A proline at the start of a helix sits at one side of this site on a bacterial transposase, beside a stretch of nonpolar side chains bordered by threonines and charged residues. The binder is a 68-residue miniprotein. All structures and binding effects described here are computed, and none is measured.

Target sequence: MKITRCKLNKKTQRKLVEFFIAEVTARTAADLLGIQPNSAALFYRKIRQVIMYHLDQDAIDVFEGQIELDESYFGGVRKGKRGRGAAGKVAVFGMLKRGGKVYVKIFPDTKTATLMPLITRKIAPDSIVYTDSYRSSYNAIDVSDFSHHRINHSEKFVEDKNHINGVENFWNQAKRVLRKYNGIDRNAFILFIKECEFRFNYGSPKQQLKTLLIWTGI

Starting binder sequence: MKFDFSKYNSRDILKIFVFYTQVKAYEGPITEEDLEEMFQEFKEYFNMTEKEFQEFKKDFYEFLKKNQ

The predicted pose of the binder on its target:
Amino acid sequence: MKITRCKLNKKTQRKLVEFFIAEVTARTAADLLGIQPNSAALFYRKIRQVIMYHLDQDAIDVFEGQIELDESYFGGVRKGKRGRGAAGKVAVFGMLKRGGKVYVKIFPDTKTATLMPLITRKIAPDSIVYTDSYRSSYNAIDVSDFSHHRINHSEKFVEDKNHINGVENFWNQAKRVLRKYNGIDRNAFILFIKECEFRFNYGSPKQQLKTLLIWTGI
Amino acid sequence: MKFDFSKYNSRDILKIFVFYTQVKAYEGPITEEDLEEMFQEFKEYFNMTEKEFQEFKKDFYEFLKKNQ
């Protein structure tokens, strides 16, 4: 998916991509470029749609090796949406290959029946899977083809490889960015969480710029 | 046309500056001369007063210290 049928000239579009990566507000970007604030905000939304499209294409790949699984809850859900321990919050499932990328997906809940079809499809057999020891939704992994390692956070020590620090780092970064999005609908929230996935996966600001210019067609 | 620095959130302008230093750093080490040239370009582009400019520099170096 590329950005097409945009009335902004290519120089302005390029600058908006740069400002998006720099995490400059759409309002400031609009002021600096001499365009309407709504035009900048809409362009940022197009960038997020392009990001989500290409991340969904990359998600075809099966993860293998050492995989961290966890869920986290974010504020700002619409009425009627529910997740485990999240009255009115959005439940986000995270899957991280160590030394590799994170993949996130929004689910209505984090129950076993909801998560296991994705886990089984997206993770290669015989992979090593690390999860939180207190999450009952991961109990089915114990009887799967995976080597399941549960993490006991109540202990005062960490075994050398028995941790989920990578996915917890992602949650910390995402929560810092997204804590202001209370009350937004699910479709808007998915765009922001996928932006966080992109920023985590695609390296430095220069590498992110190169990738986004290719994806957007700018 | 030059901008008035006081009209903008200084944190957003700093984010733009940091972004461009990060892009330049992938081309090779940034010398003190390179960095000063970038500071002067931003001072002129945003029409910073000397007080605003010195605070902007201070904020950049505090960003570097925090992220080391």
């Amino acid at each position: 998916m590329k950005i097409t049928r945009c009335k902004l000239n290519k120089k302005t579009q390029r600058k908006l991509v740069e400002f998006f990566i720099a995490e400059v507000t759409a309002r400031t970007a609009a002021d600096l470029l001499g365009i309407q604030p709504n035009s900048a905000a809409l362009f940022y939304r197009k960038i997020r749609q392009v990001i989500m499209y290409h991340l969904d294409q990359d998600a075809i790949d099966v993860f293998e090796g050492q995989i961290e699984l966890d869920e986290s809850y974010f504020g700002g859900v619409r009425k009627g949406k529910r997740g485990r321990g999240a009255a009115g919050k959005v439940a986000v499932f995270g899957m991280l290959k160590r030394g590799g990328k994170v993949y996130v997906k929004i689910f209505p809940d984090t129950k076993t029946a909801t998560l296991m079809p994705l886990i089984t499809r997206k993770i290669a057999p015989d992979s090593i899977v690390y999860t939180d020891s207190y999450r009952s939704s991961y109990n089915a992994i114990d009887v799967s083809d995976f080597s399941h390692h549960r993490i006991n956070h109540s202990e005062k020590f960490v075994e050398d490889k028995n941790h989920i620090n990578g996915v917890e780092n992602f949650w910390n970064q995402a929560k810092r960015v997204l804590r202001k999005y209370n009350g937004i609908d699910r479709n808007a929230f998915i765009l922001f969480i996928k932006e966080c996935e992109f920023r985590f996966n695609y390296g430095s600001p220069k590498q992110q710029l190169k990738t986004l210019l290719i994806w957007t067609g700018i | 046309m030059k901008f008035d620095f006081s009209k903008y959130n200084s944190r957003d302008i700093l984010k733009i500056f940091v972004f461009y230093t990060q892009v330049k750093a992938y081309e090779g080490p940034i010398t003190e001369e390179d960095l000063e040239e970038m500071f002067q370009e931003f001072k002129e582009y945003f029409n910073m007063t000397e007080k605003e400019f010195q605070e902007f520099k201070k904020d950049f170096y505090e960003f570097l210290k925090k992220n080391q």

Each variant makes one swap in the working design, the best binder so far.

## Variant 1: K15Y

Binder K15, in helix 1, hydrogen-bonds to the backbone of target E23. What does K15Y do?

The variant is expected to be a weaker binder and is dropped. It has no reliable pose, but a rigid ring may be unable to reach the backbone as flexible lysine does.

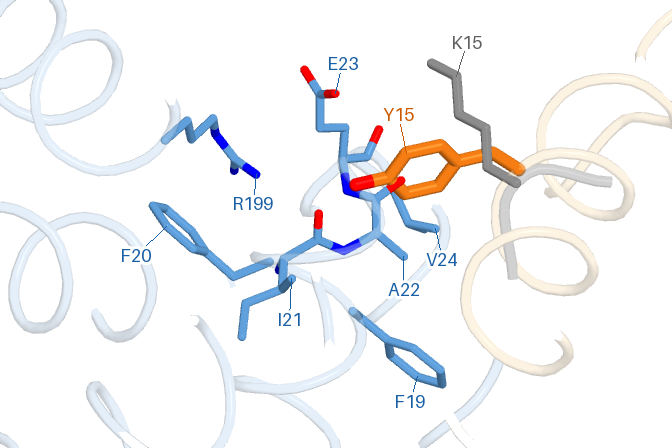
K15Y is overlaid on the earlier pose near target E23, with the old side chain gray, the new one orange and target residues blue. Throughout, dashed lines are the polar contacts of just the one model drawn; the text goes by what most predictions agree on, which may be fewer bonds.

## Variant 2: F19W

Binder F19, in helix 1, nestles among target E18, I21, A22 and P205. How does F19W fare?

It comes out behind in the prediction, so F19 stays. The binder's placement becomes uncertain, perhaps because tryptophan is too bulky for this hollow.

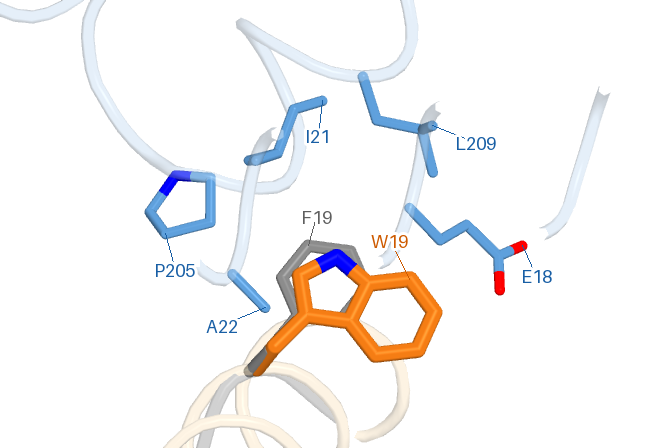
F19W is overlaid on the earlier pose among target E18, I21, A22 and P205.

## Variant 3: D12V

In helix 1, binder D12 touches target V24 and T28 and hydrogen-bonds to T25 and T28. What follows from D12V?

The swap is computed to be unfavorable and is discarded. No dependable pose emerges. Valine's side chain cannot accept hydrogen bonds from the threonines, which probably explains the loss.

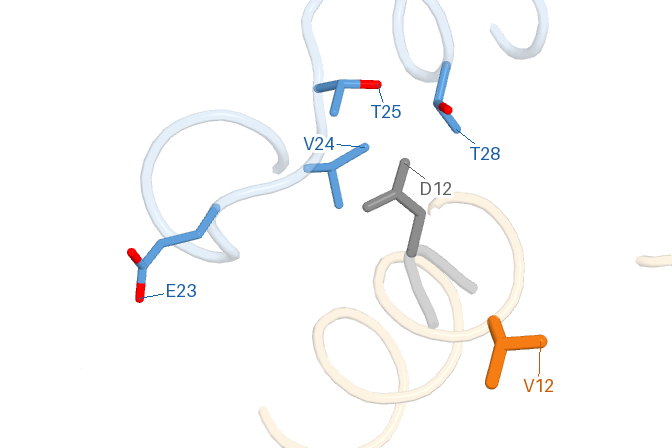
D12V is overlaid on the earlier pose beside target V24, T25 and T28.

## Variant 4: Q22V

Binder Q22, in helix 1, rests against target P205. How does Q22V compare?

It is inferior by the score, and Q22 remains. With no trustworthy pose, the cause is uncertain, though valine branches close to the backbone and may suit the helix poorly or fall short of the proline.

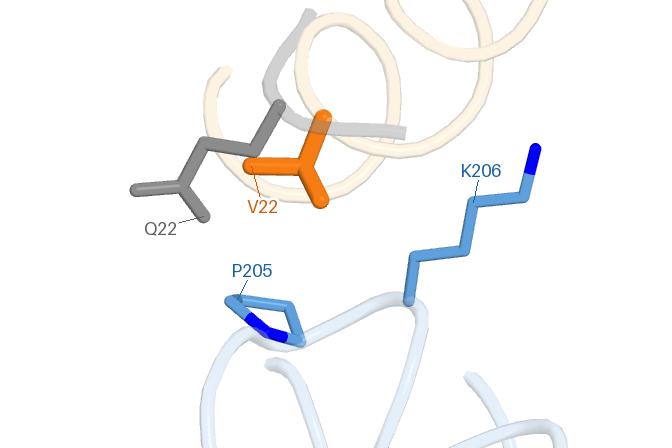
Q22V is overlaid on the earlier pose near target P205 and K206.

## Variant 5: F46I

From helix 2, binder F46 meets target L32. What is the effect of F46I?

The prediction puts this variant behind, and it is set aside. It finds no convincing pose. Isoleucine is also nonpolar, but its shorter, branched shape may not reach the leucine.

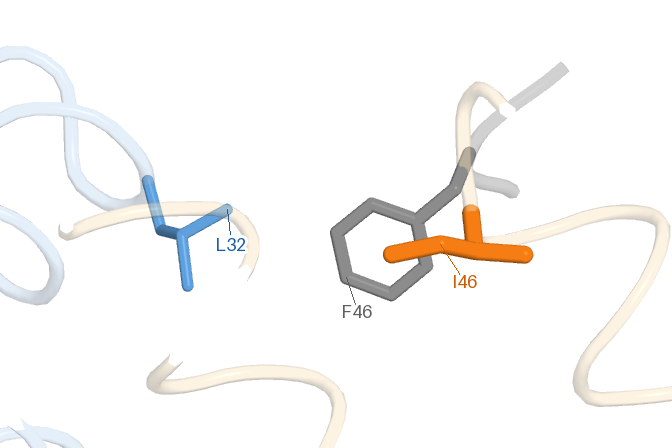
F46I is overlaid on the earlier pose beside target L32.

## Variant 6: N9P

Binder N9, in the loop before helix 1, has no consistent target contact. What happens with N9P?

This variant comes out far ahead in the prediction and becomes the working design. P9 only grazes target T28, but binder Y8 gains contact with T28 and a hydrogen bond to target D31, while binder Y20 loses its packing against target E18. Proline restricts the backbone, so it plausibly holds the loop with Y8 facing the target.

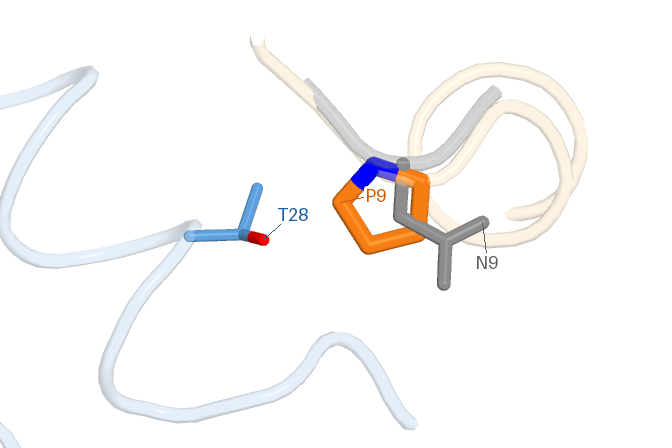
N9P is shown beside target T28.

## Variant 7: G28K

Binder G28, in the loop after helix 1, makes no lasting contact with the target. Does G28K matter?

The swap is computed to be favorable and is carried forward. K28 has no steady partner either, but binder Y26 now touches target Q207. Replacing flexible glycine may settle the end of the helix, though the added charge could also contribute.

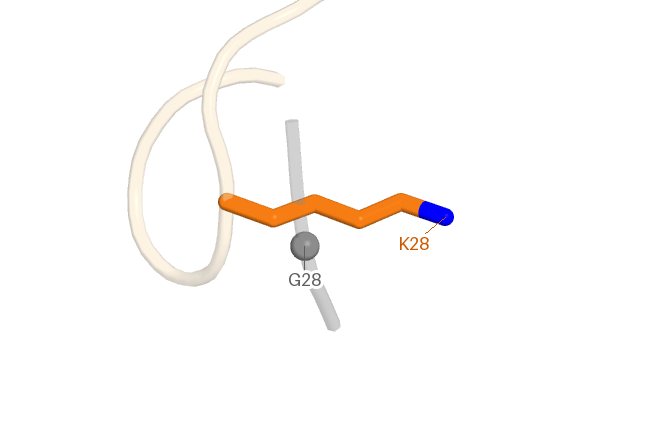
G28K is shown with no target residue close enough to draw.

## Variant 8: I16L

Binder I16, in helix 1, lies against target F19 and V24. What does I16L change?

The prediction is about level, so I16 stays. Leucine touches the same residues, suggesting that either isomer covers this nonpolar patch, although binder K15 loses its hydrogen bond to target E23.

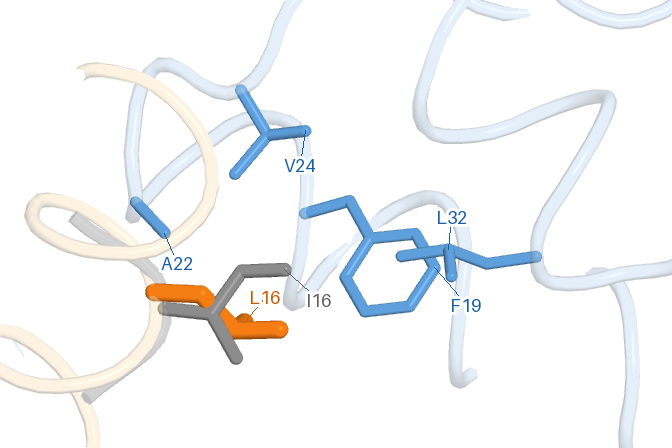
I16L is shown with target F19, A22, V24 and L32.

## Variant 9: F3H

Binder F3, in the opening loop, leans on target L32. How does F3H perform?

The variant is expected to be a stronger binder and takes over as the working design. H3 still meets target L32, so the contacts do not explain the gain. A smaller, more polar ring may suit a partly exposed position.

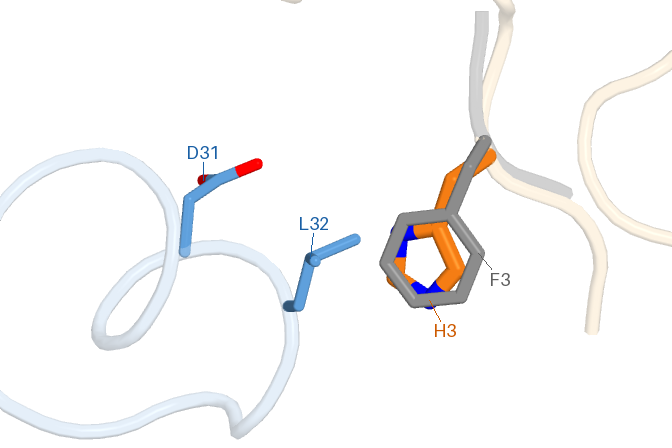
F3H is shown near target D31 and L32.

## Variant 10: I16L

Binder I16 still contacts target F19 and V24. With H3 in place, what does I16L do?

Again the score is essentially unchanged, and I16 is retained. Leucine keeps both partners, and binder K7 gains contact with target D31. Binder K15 loses its bond to target E23, and binder Y20 its packing against target E18, so these shifts may offset one another.

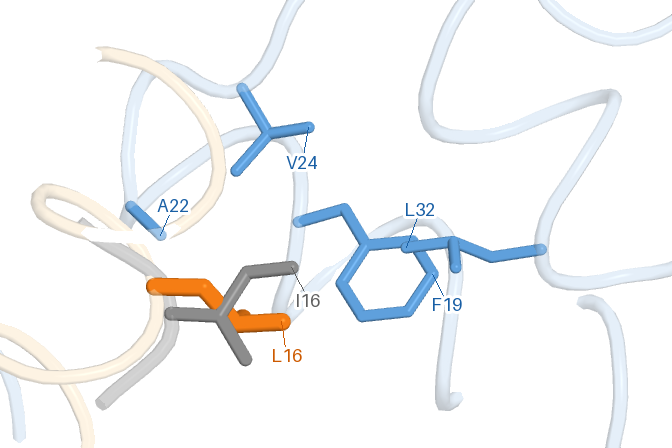
I16L appears among target F19, A22, V24 and L32.

## Variant 11: Y8N

Binder loop residue Y8 lies across target T28, D31 and L32 and hydrogen-bonds to D31. What comes of Y8N?

It is expected to be a much weaker binder and is rejected. N8 holds no steady target contact, and the pose shifts. Asparagine can form hydrogen bonds, but it probably lacks the reach and broad face needed to span this target helix.

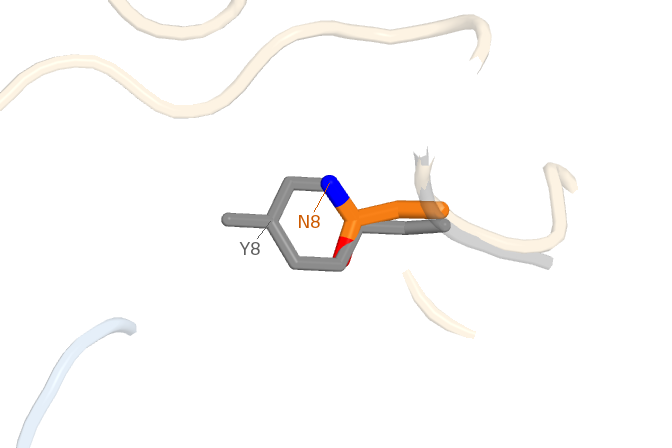
Y8N is shown with the old binder laid onto the new pose and no target residue close enough to draw.

## Variant 12: D12V

Binder D12 still touches target V24 and bonds to T25 and T28. How does D12V fare now that the loops have changed?

It falls far behind in the prediction, and D12 stays. Once more the binder cannot be placed reliably, which suggests that the altered loops cannot replace aspartate's hydrogen bonds.

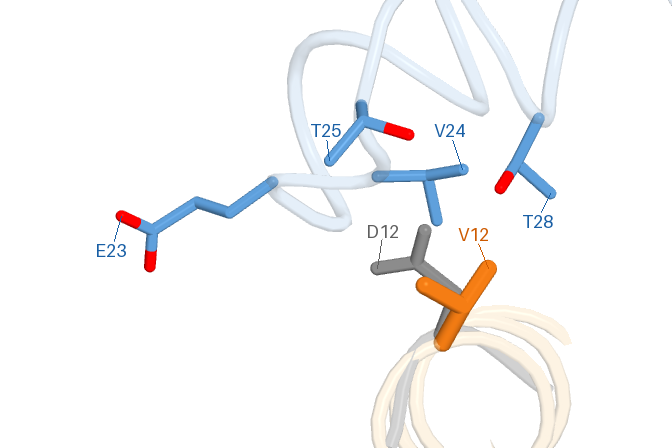
D12V is overlaid on the earlier pose near target E23, V24, T25 and T28.

## Variant 13: F19A

Binder F19 occupies the space between target E18, I21, A22 and P205. What does F19A do?

This swap is computed to be strongly unfavorable and is dropped. No pose is well supported, and alanine presumably leaves the hollow empty. Together with F19W, this points to a space sized for phenylalanine.

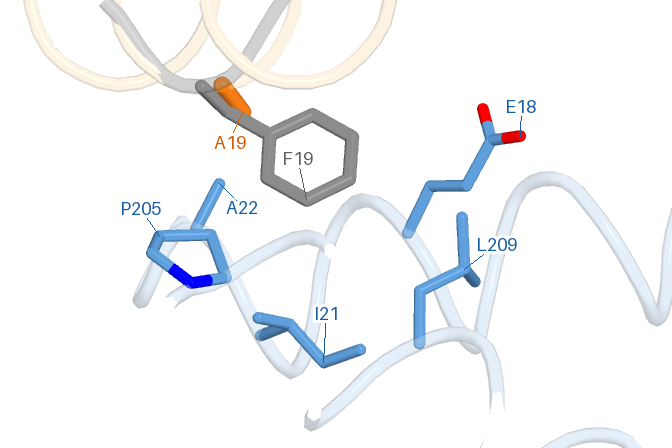
F19A is overlaid on the earlier pose among target E18, I21, A22 and P205.

## Variant 14: Y45F

Binder Y45, in helix 2, just brushes target L32. Does Y45F make a difference?

The two designs roughly tie in the prediction, so Y45 remains. F45 makes the same glancing contact, implying that the hydroxyl contributes little.

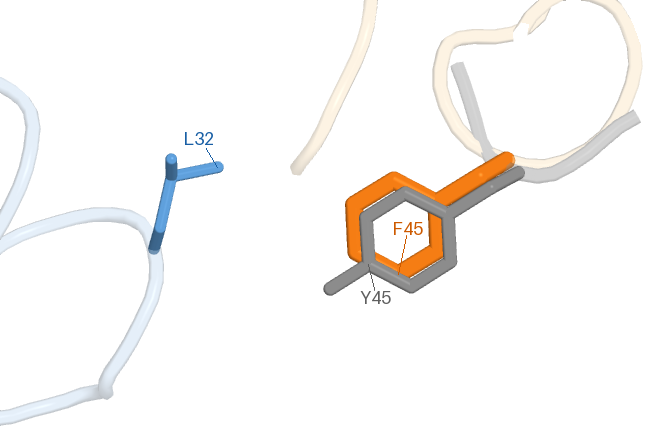
Y45F is shown beside target L32.

## Variant 15: F46M

Binder F46 presses against target L32. How does F46M compare?

It is about equal by the score, and F46 is kept. Methionine maintains the contact. Its long, flexible chain may reach where isoleucine's cannot, although F46I comes from an earlier design.

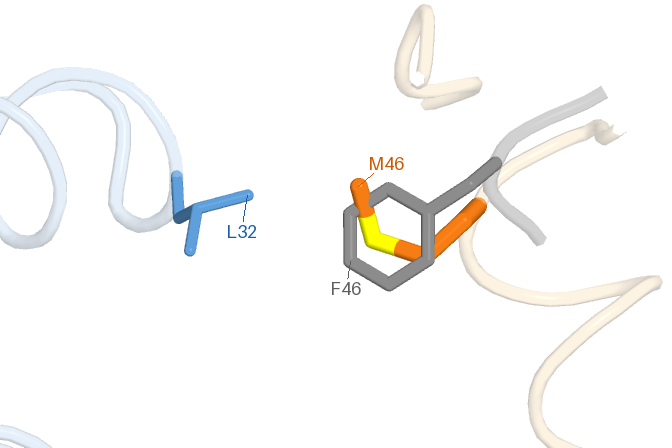
F46M is shown next to target L32.

## Variant 16: Q22K

Binder Q22 still rests on target P205. What happens with Q22K?

The swap is computed to be neutral and is not adopted. Lysine also lies against the proline. Like glutamine and unlike valine, it has an unbranched stem, which may matter more here than the polar tip.

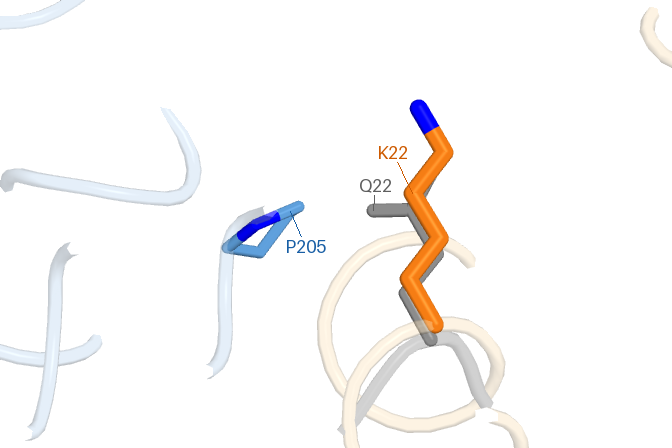
Q22K is shown with target P205.

## Variant 17: V23I

Binder V23, in helix 1, touches target K206. What is the effect of V23I?

Predicted binding hardly moves, so V23 stays. Isoleucine reaches target P205 as well as K206, but the extra contact apparently adds little.

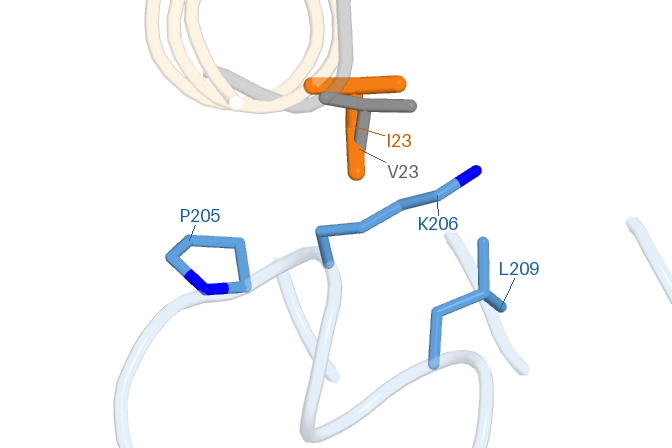
V23I is shown near target P205, K206 and L209.

## Variant 18: Y26V

Late in helix 1, binder Y26 lies along target K206 and Q207. How does Y26V fare?

The variant is inferior by the score and is not kept. Valine retains target K206 but loses Q207, probably because it is too short to cover both as the ring does.

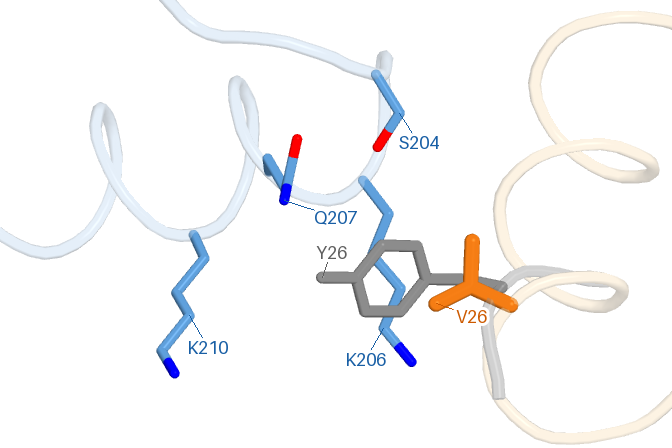
Y26V is shown with target S204, K206, Q207 and K210.

## What this target wants

The best design overall is variant 9, which carries F3H, N9P and G28K and comes out far ahead of the start in the prediction.

Final binder sequence: MKHDFSKYPSRDILKIFVFYTQVKAYEKPITEEDLEEMFQEFKEYFNMTEKEFQEFKKDFYEFLKKNQ

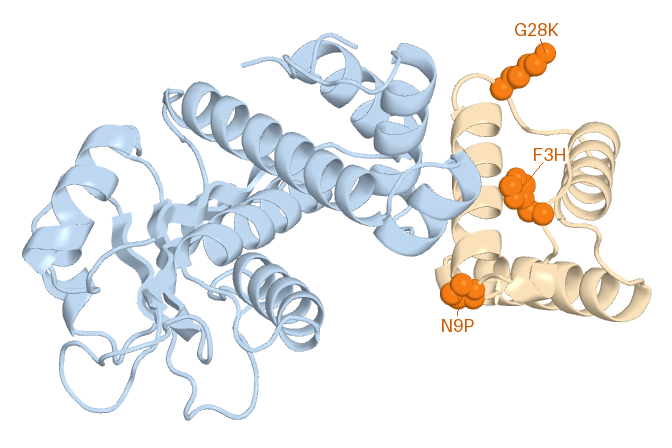
The final complex shows the target in pale blue and the binder in pale orange, with the side chains changed by F3H, N9P and G28K as orange spheres.

Its confidently modelled interface rests on helix 1 and the preceding loop. The predictions favor binder Y8 across target T28, D31 and L32, binder D12 bonded to target T25 and T28, and binder F19 in the hollow beside target P205. The largest computed losses come from replacing these three. Binder K15, bonded to the backbone of target E23, and binder Y26, along target K206 and Q207, are also preferred to the alternatives tried. Binder K7 forms a salt bridge with target D31, and binder Y20 hydrogen-bonds to target K15 and E18, but no swap tests either.

In the binder's loops, the predictions favor histidine at 3, lysine at 28 and especially proline at 9, although the last two hardly meet the target. They tolerate isoleucine or leucine at 16, glutamine or lysine at 22, valine or isoleucine at 23, tyrosine or phenylalanine at 45, and phenylalanine or methionine at 46. They disfavor asparagine at 8, tyrosine at 15, tryptophan or alanine at 19, isoleucine at 46, and valine at 12, 22 or 26.